The target is a NAC domain-containing protein from Dioscorea, a member of a family of plant transcription factors. Its sequence: MEELWIPPGFTFTPDDPTVIDYLKKKVDGVSNPHADLILEENIYAIPPWDLRKDVKYPLRGDCAIFYYALAERKGGKSQRLQRTVGDAGHWHMTGKRMDIVHGGSVIGYKTALKFHLTGSGKGVPSDWLMTEFRLNYEPNECQNEKELVICKIYKTIRGRSWEQE

The site lay near its N-terminus, where a proline-rich loop led into a short strand, with helices and another loop close by. The starting design was a minibinder of 78 residues: GLSRRQRMARLVLRIVDQAGIHPPPAARRAIARNDRAQIRSLARYAASVVRLDPRLGVTDEERRELLEYVEDEERALQ

Here is the predicted structure of the unmutated complex.
């Protein structure tokens, strides 16, 4: 079976509406020939340094990798703040949820997170960043315990992150 | 109007852009110069994409032209 790789030197850098489109196609079961550019991974069970990196494009040190993952559905419990990864640490929200707008409509949401290593107190902030993308579901549309999301993950070079948008 | 290669460059860039795939500056400049090798490389990729999903954002004519273009380019390399 021939693997589909992007052209040499090209980057996989989808903007926010494009990420939501990938997510919607995955949820709806719609064919997407580029679906393999986003990996499937148990993001909330594996520390970021152990995540799959077998993407179908050249991996550069500062490039983000995108993952499909199942996340806890927000259904009347305070599970939205619990993104614990075994004994390694947890994903900590660093800002408010932001709307993703396309054509005048909110088509999804994104939340910025930083991985905190296990330690005293609330743990030690690491250089691992995530943007968690979610669809704009109707309140009663999804009854599953978990929700499919896309996690954009990268490791920042010390100091400011260039990829928080 | 546009040459066959130029039309192909526009089609294949549209296909990859919809997927969030972007050329580096050197490739962008080569495509703008109508570089045969660069456009052939991108067309090969786009042909693989349309074979996986024949309904992907292109007309039947565009799909046929892309696949024929790639076949012609492969034959020319013999």

All structures and binding effects described here were computed, and however plausible they look, none was measured.

At the outset, binder residues 20 to 23 ran alongside the target's strand, while the binder's third helix lay against the target's loops around Pro7 and Pro33. Each step made two changes to the running best.

Step 1 changed the binder's Gln18 to Glu and Val49 to Leu. Gln18 only grazed the target's Thr18, while Val49, in the third helix, rested on Pro33 and His34. The variant probably bound less strongly, by prediction, and was dropped. Leu49 also reached the target's Leu4, but the binder's Tyr45 lost its hydrogen bond to His34, so the larger side chain may have disturbed its neighbour.

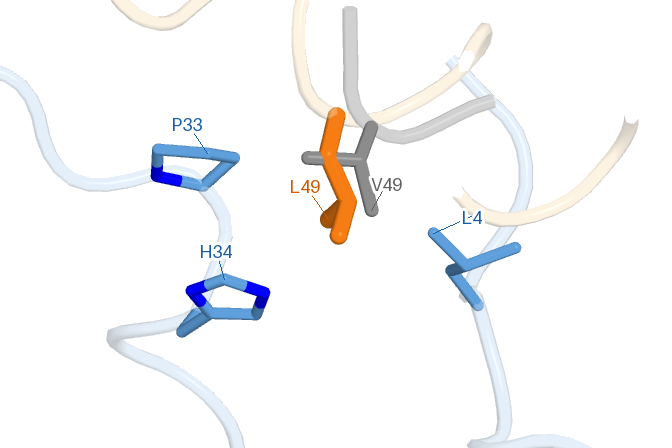
Val49 to Leu, with the old side chain gray, the new one orange, and target residues Leu4, Pro33 and His34 blue. Each close-up shows one of several predicted models, with close polar atoms joined by dashes; the description keeps to bonds found in a majority of the models.

Step 2 changed Ile21 to His and Tyr45 to Ile. Ile21, on the binder's strand, nestled among the target's Ile6, Phe10, His34 and Leu37. Tyr45 covered target residues Leu4 to Pro7 and bonded to His34. Carrying both changes, the binder formed a far weaker predicted interaction than the running best. It could not be placed reliably, but a polar ring plausibly suited the greasy pocket poorly, and isoleucine lacked tyrosine's broad face.

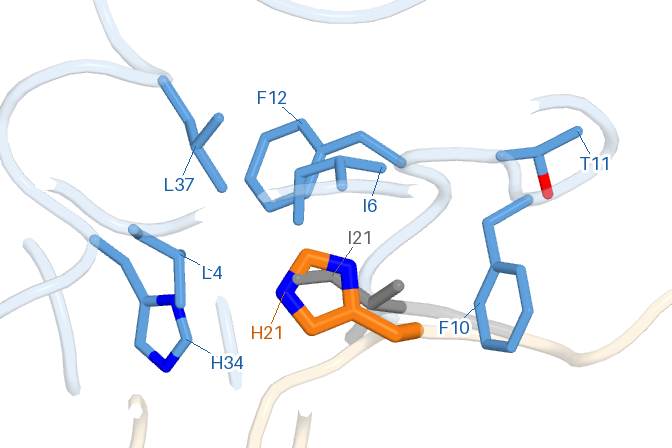
Ile21 to His, with target residues including Ile6, Phe10, His34 and Leu37.

Step 3 changed Gly20 to Leu and Tyr45 to Phe. Gly20, in the loop before the binder's strand, made a backbone hydrogen bond with the target's Thr13, and Tyr45 lay on the N-terminal loop. It seemed that the pair left predicted affinity far lower. No trustworthy pose emerged. Glycine can adopt backbone angles that leucine resists, though the missing tyrosine hydroxyl could also have mattered.

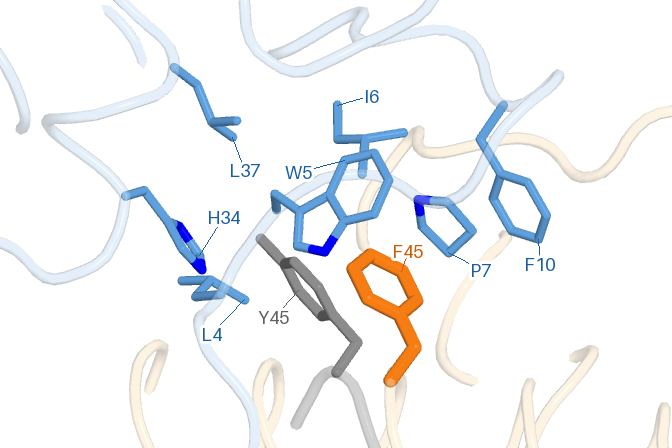
Tyr45 to Phe, with target residues including Leu4, Trp5, Ile6, Pro7 and His34.

Step 4 changed Gly20 to Ile and Pro23 to Leu, where the glycine had paired with the target's Thr13 and the proline had leaned on Phe10. Predicted binding deteriorated sharply versus the running best. The binding geometry was uncertain, but a branched residue may have strained the turn, and removing proline may have loosened the strand's end.

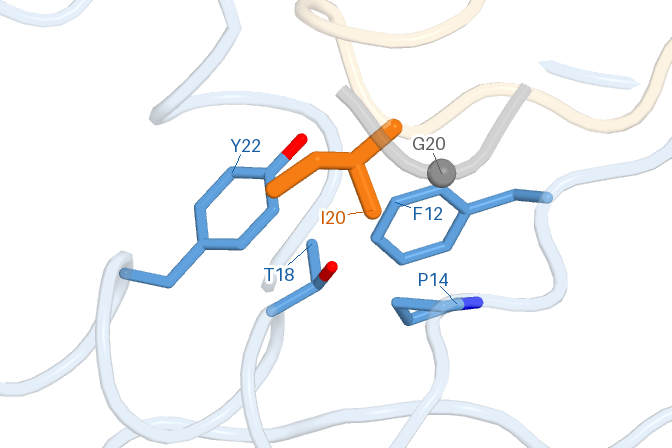
Gly20 to Ile, laid onto the earlier design's pose, with target residues Phe12, Pro14, Thr18 and Tyr22.

Step 5 changed Ala19 to Pro and Gly20 to Pro. Ala19, ending the first helix, touched the target's His34 and bonded through its backbone to Tyr22, just ahead of the glycine's bond to Thr13. The double proline variant was predicted to bind much less strongly, and its placement was unresolved. Proline has no amide hydrogen and little backbone freedom, so two in a row probably distorted this turn.

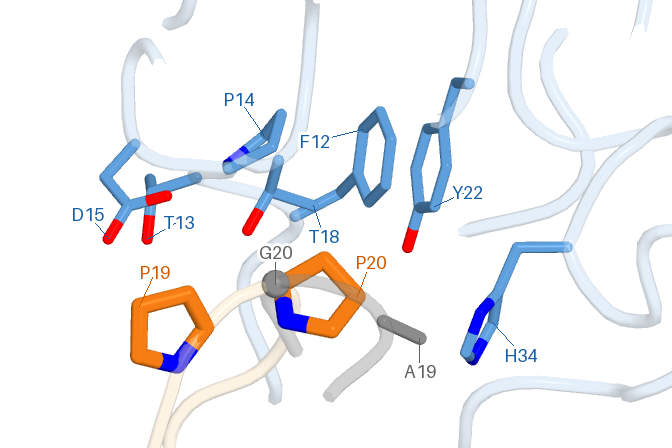
Ala19 to Pro and Gly20 to Pro, with target residues including Thr13, Tyr22 and His34.

Step 6 changed Ile21 to Tyr and Leu42 to Ile. Both originals touched the target's Phe10, one from the strand and the other from the third helix. With these changes, the modelled interaction was far weaker than that of the running best. There were no dependable contacts to read. Tyrosine may have been too large and polar for the pocket, although the reshaped side chain at 42 could have contributed.

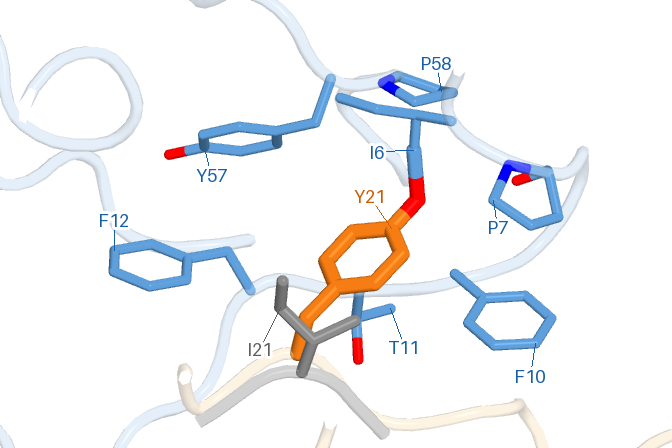
Ile21 to Tyr, with target residues including Ile6, Pro7, Phe10 and Phe12.

Step 7 changed His22 to Thr and Pro23 to Phe. His22 paired its backbone with the target's Thr11 and hydrogen-bonded to Thr13, while Pro23 met Phe10. Computed affinity came out far lower, with no well-defined pose. One possibility was that a bulky ring at 23 crowded the target's Phe10.

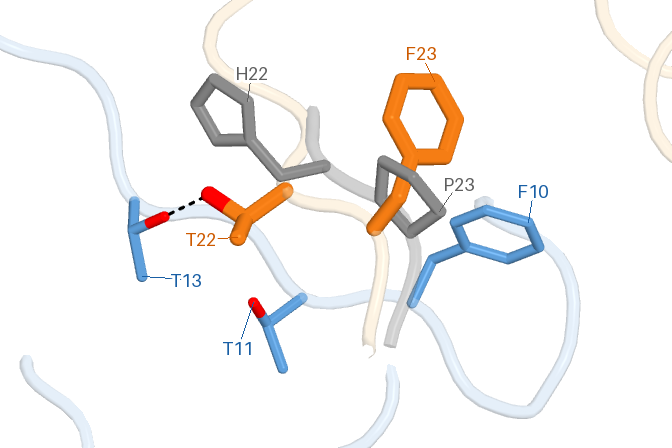
His22 to Thr and Pro23 to Phe, with target residues Phe10, Thr11 and Thr13.

Step 8 changed His22 to Phe and Tyr45 to Phe, replacing side chains that hydrogen-bonded to the target's Thr13 and His34, respectively. Predicted binding deteriorated versus the running best. Phe22 kept the backbone pairing and rested on Thr13, but both side-chain bonds vanished, Phe45 lost the target's Trp5, and the binder's Ala19 left His34. Those losses may explain the decline. Since it was milder than in step 3, Leu20 had probably done much of the harm there.

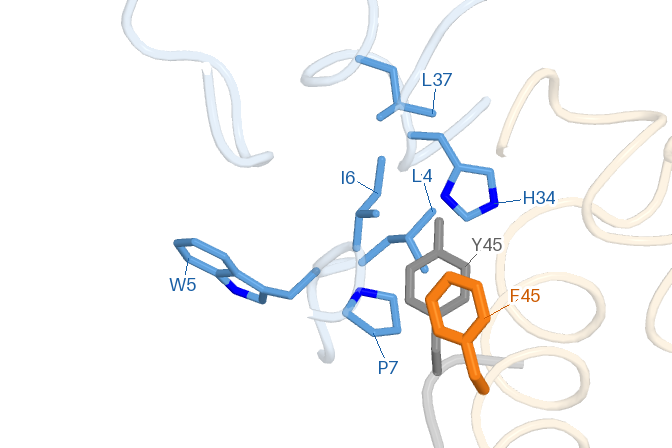
Tyr45 to Phe, with target residues Leu4 to Pro7, His34 and Leu37.

Step 9 changed His22 to Phe and Leu52 to Phe. His22 bonded to the target's Thr11 and Thr13, and Leu52, late in the third helix, touched Pro33. This variant was expected to bind less strongly, so the starting design remained the running best. Phe22 again traded a hydrogen bond for packing, and Phe52 found only Pro33, suggesting extra bulk with nothing more to cover.

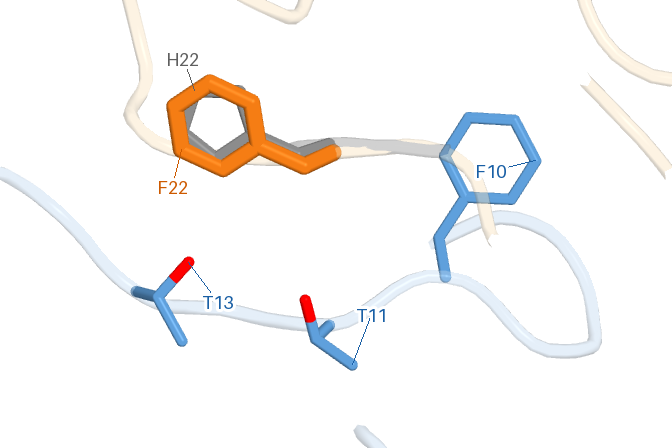
His22 to Phe, with target residues Phe10, Thr11 and Thr13.

Step 10 changed His22 to Phe and Pro24 to Thr. His22 faced the target's Thr11 and Thr13, and Pro24, just past the strand, lay against Gly9 and Phe10. Carrying these, the binder formed a stronger predicted interaction and became the running best. Thr24 hydrogen-bonded to Gly9's backbone through both its own backbone and its side chain, and Phe22 added a backbone bond to Thr11. The binder's Ala27 and Leu52 also reached Gly9 and Leu4, respectively. Threonine, with the amide hydrogen that proline lacks, plausibly extended the strand pairing, though it was not tested alone.

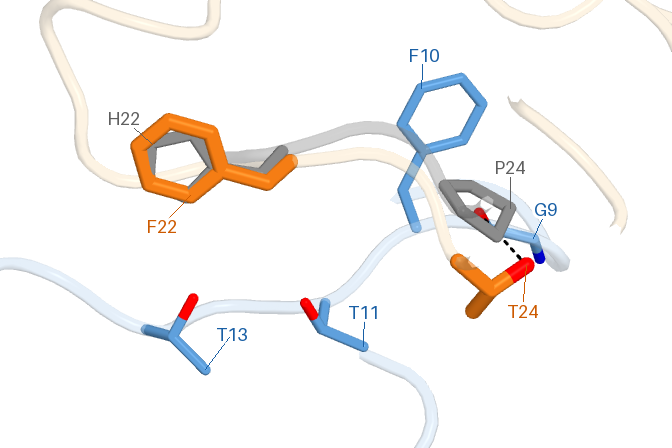
His22 to Phe and Pro24 to Thr, with target residues Gly9, Phe10, Thr11 and Thr13.

Step 11 changed Ser41 to Asp and Leu42 to Gln in the third helix. Ser41 brushed the target's Pro7, and Leu42 sat against Phe10. The changes appeared to leave predicted affinity lower. Asp41 made no lasting contact, Gln42 still met Phe10, and the binder's Tyr45 slipped off Leu4 and Trp5. A charge and an amide were probably poor partners for this nonpolar surface.

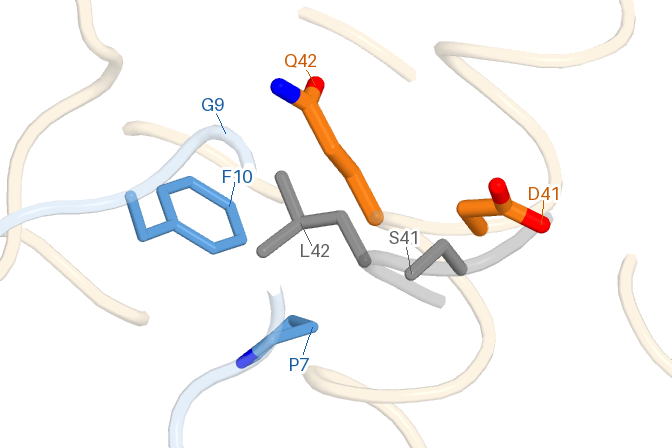
Ser41 to Asp and Leu42 to Gln, with target residues Pro7, Gly9 and Phe10.

Step 12 changed Ser41 to Val and Tyr45 to Trp. The serine lay at the edge of the target's Pro7, and the tyrosine spanned Leu4 to Pro7 and His34. Modelled binding deteriorated greatly. Val41 touched the target's Pro8, Trp45 bonded to the backbone of Trp5, and some packing appeared elsewhere. However, position 45 lost Leu4 and its bond to His34, the binder's Leu52 lost Leu4 and Pro33, and Phe22 lost its added bond to Thr11. The bulkier pair may have shifted the helix.

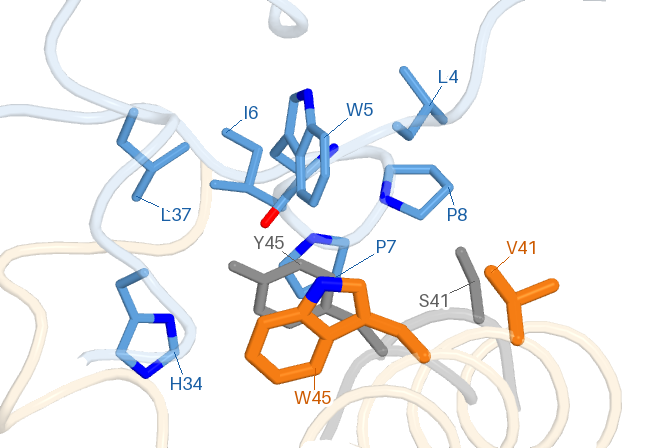
Ser41 to Val and Tyr45 to Trp, with target residues Leu4 to Pro8, His34 and Leu37.

Step 13 changed Val16 to Leu and Val49 to Lys. Val16, in the first helix, had no consistent target contact, while Val49 now touched the target's Leu4 and His34. The variant was predicted to bind more strongly, and both changes were carried forward. Lys49 lay along Pro33 and His34, bonded to Pro33's backbone and formed a salt bridge with the target's Asp36. The binder's Leu16, Leu13 and Ala27 closed around Phe10, and its Gln38 bonded to Pro8's backbone, although Leu52 left Leu4. Charge pairing, fuller burial of Phe10, or both could account for the gain.

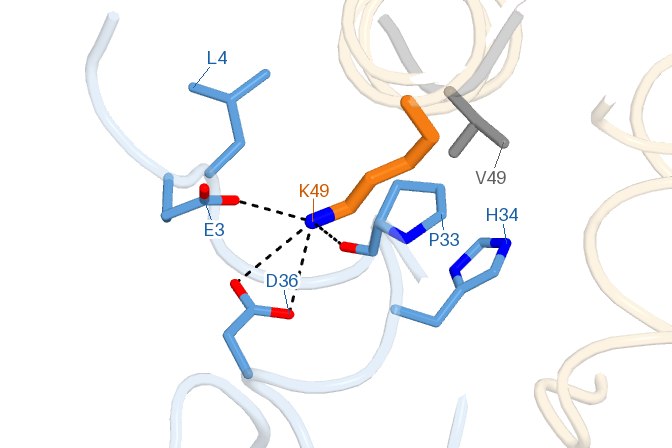
Val49 to Lys, with target residues Glu3, Leu4, Pro33, His34 and Asp36.

Step 14 changed Phe22 to Arg and Ala47 to Val. Phe22 paired with the target's Thr11 and rested on Thr13, whereas Ala47, in the third helix, had no stable target partner. The resulting interaction was computed to be weaker than that of the running best. Arg22 bonded to Thr13's backbone and formed a salt bridge with the target's Asp15, and the binder's Arg55 reached Ser31. Yet Gln38 and Lys49 lost their hydrogen bonds to the target, and Ala27 left Phe10. Valine, a poorer helix former than alanine, may have unsettled the third helix.

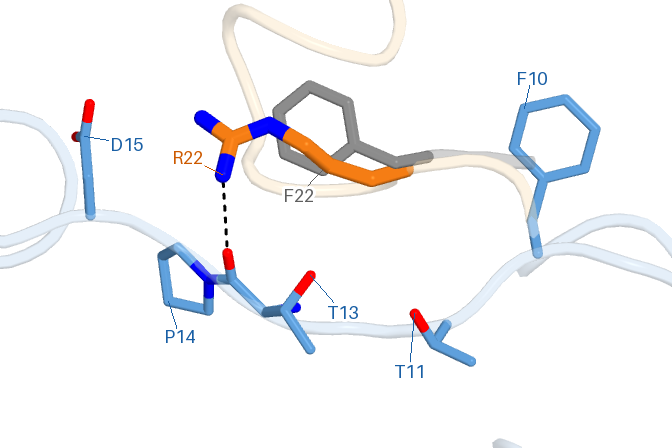
Phe22 to Arg, with target residues including Thr11, Thr13 and Asp15.

Step 15 changed Val12 to Gly and Phe22 to Arg. Val12, in the first helix, made no sustained target contact, and Phe22 lay by the target's Thr11 and Thr13. Predicted affinity came out higher, making this the running best. Arg22 kept the strand pairing and bonded to Thr13's backbone, without the salt bridge, while the binder's Leu42 lost a contact with Pro7. The contacts did not explain why this differed from step 14.

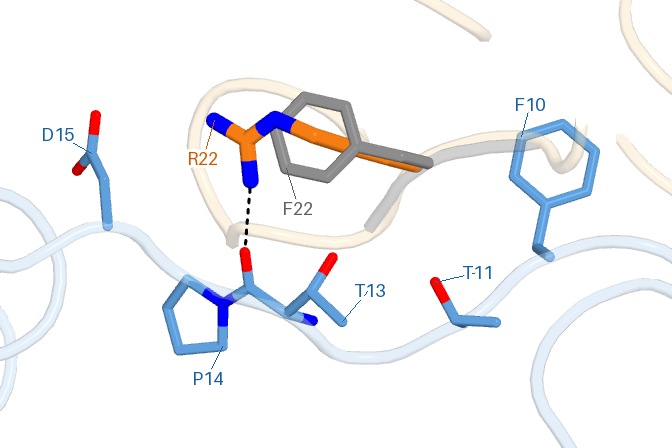
Phe22 to Arg, with target residues Phe10, Thr11, Thr13, Pro14 and Asp15.

Step 16 changed Arg22 to Thr and Pro23 to Ile. Arg22 bonded to the backbones of the target's Thr11 and Thr13, and Pro23 touched Phe10. Predicted binding held about steady, and the running best was retained. Thr22 hydrogen-bonded to both threonines and Ile23 covered Phe10, but the binder's Ala27 and Ile31 lost that ring, so gains and losses may have cancelled. This tolerance of Thr22 pointed to Phe23 as the likelier problem in step 7.

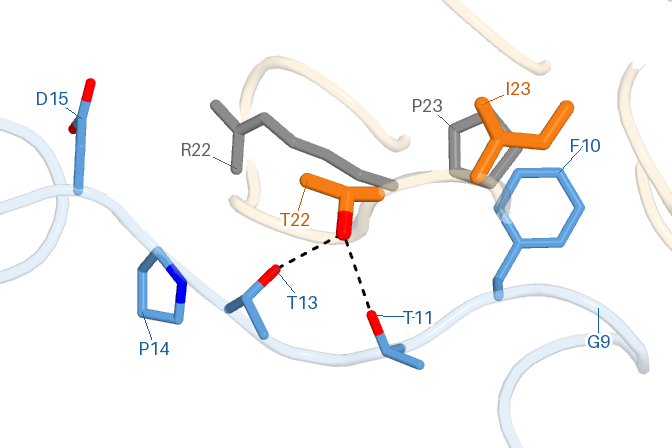
Arg22 to Thr and Pro23 to Ile, with target residues including Phe10, Thr11 and Thr13.

The overall best came from step 15 and was predicted to bind far better than the start. It carried Val12 to Gly, Val16 to Leu, His22 to Arg, Pro24 to Thr and Val49 to Lys: GLSRRQRMARLGLRILDQAGIRPTPAARRAIARNDRAQIRSLARYAASKVRLDPRLGVTDEERRELLEYVEDEERALQ

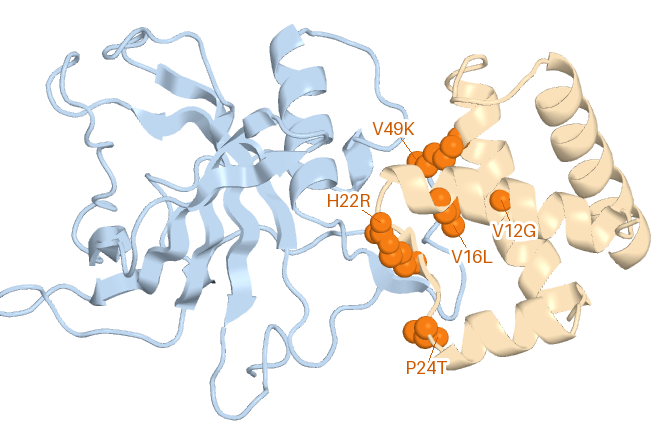
The final complex, with the target pale blue, the binder pale orange, and side chains that differ from the start as orange spheres.

The predictions favored a binder that paired its backbone with the target's Gly9, Thr11 and Thr13 and enclosed Phe10 in aliphatic side chains. On the binder, that meant glycine at 20, isoleucine at 21, proline or isoleucine at 23, a hydrogen-bonding threonine at 24, and leucines at 16 and 42, while position 22 accepted varied side chains. Along the third helix, they favored Tyr45 across the target's N-terminal loop and a long, positive Lys49 beside its Pro33, His34 and Asp36. They disfavored variants that replaced Gly20 or Tyr45, put aromatic rings at 21 or 23, or placed aspartate and glutamine at 41 and 42. Because the changes came in pairs, each of these single-position preferences remained an inference.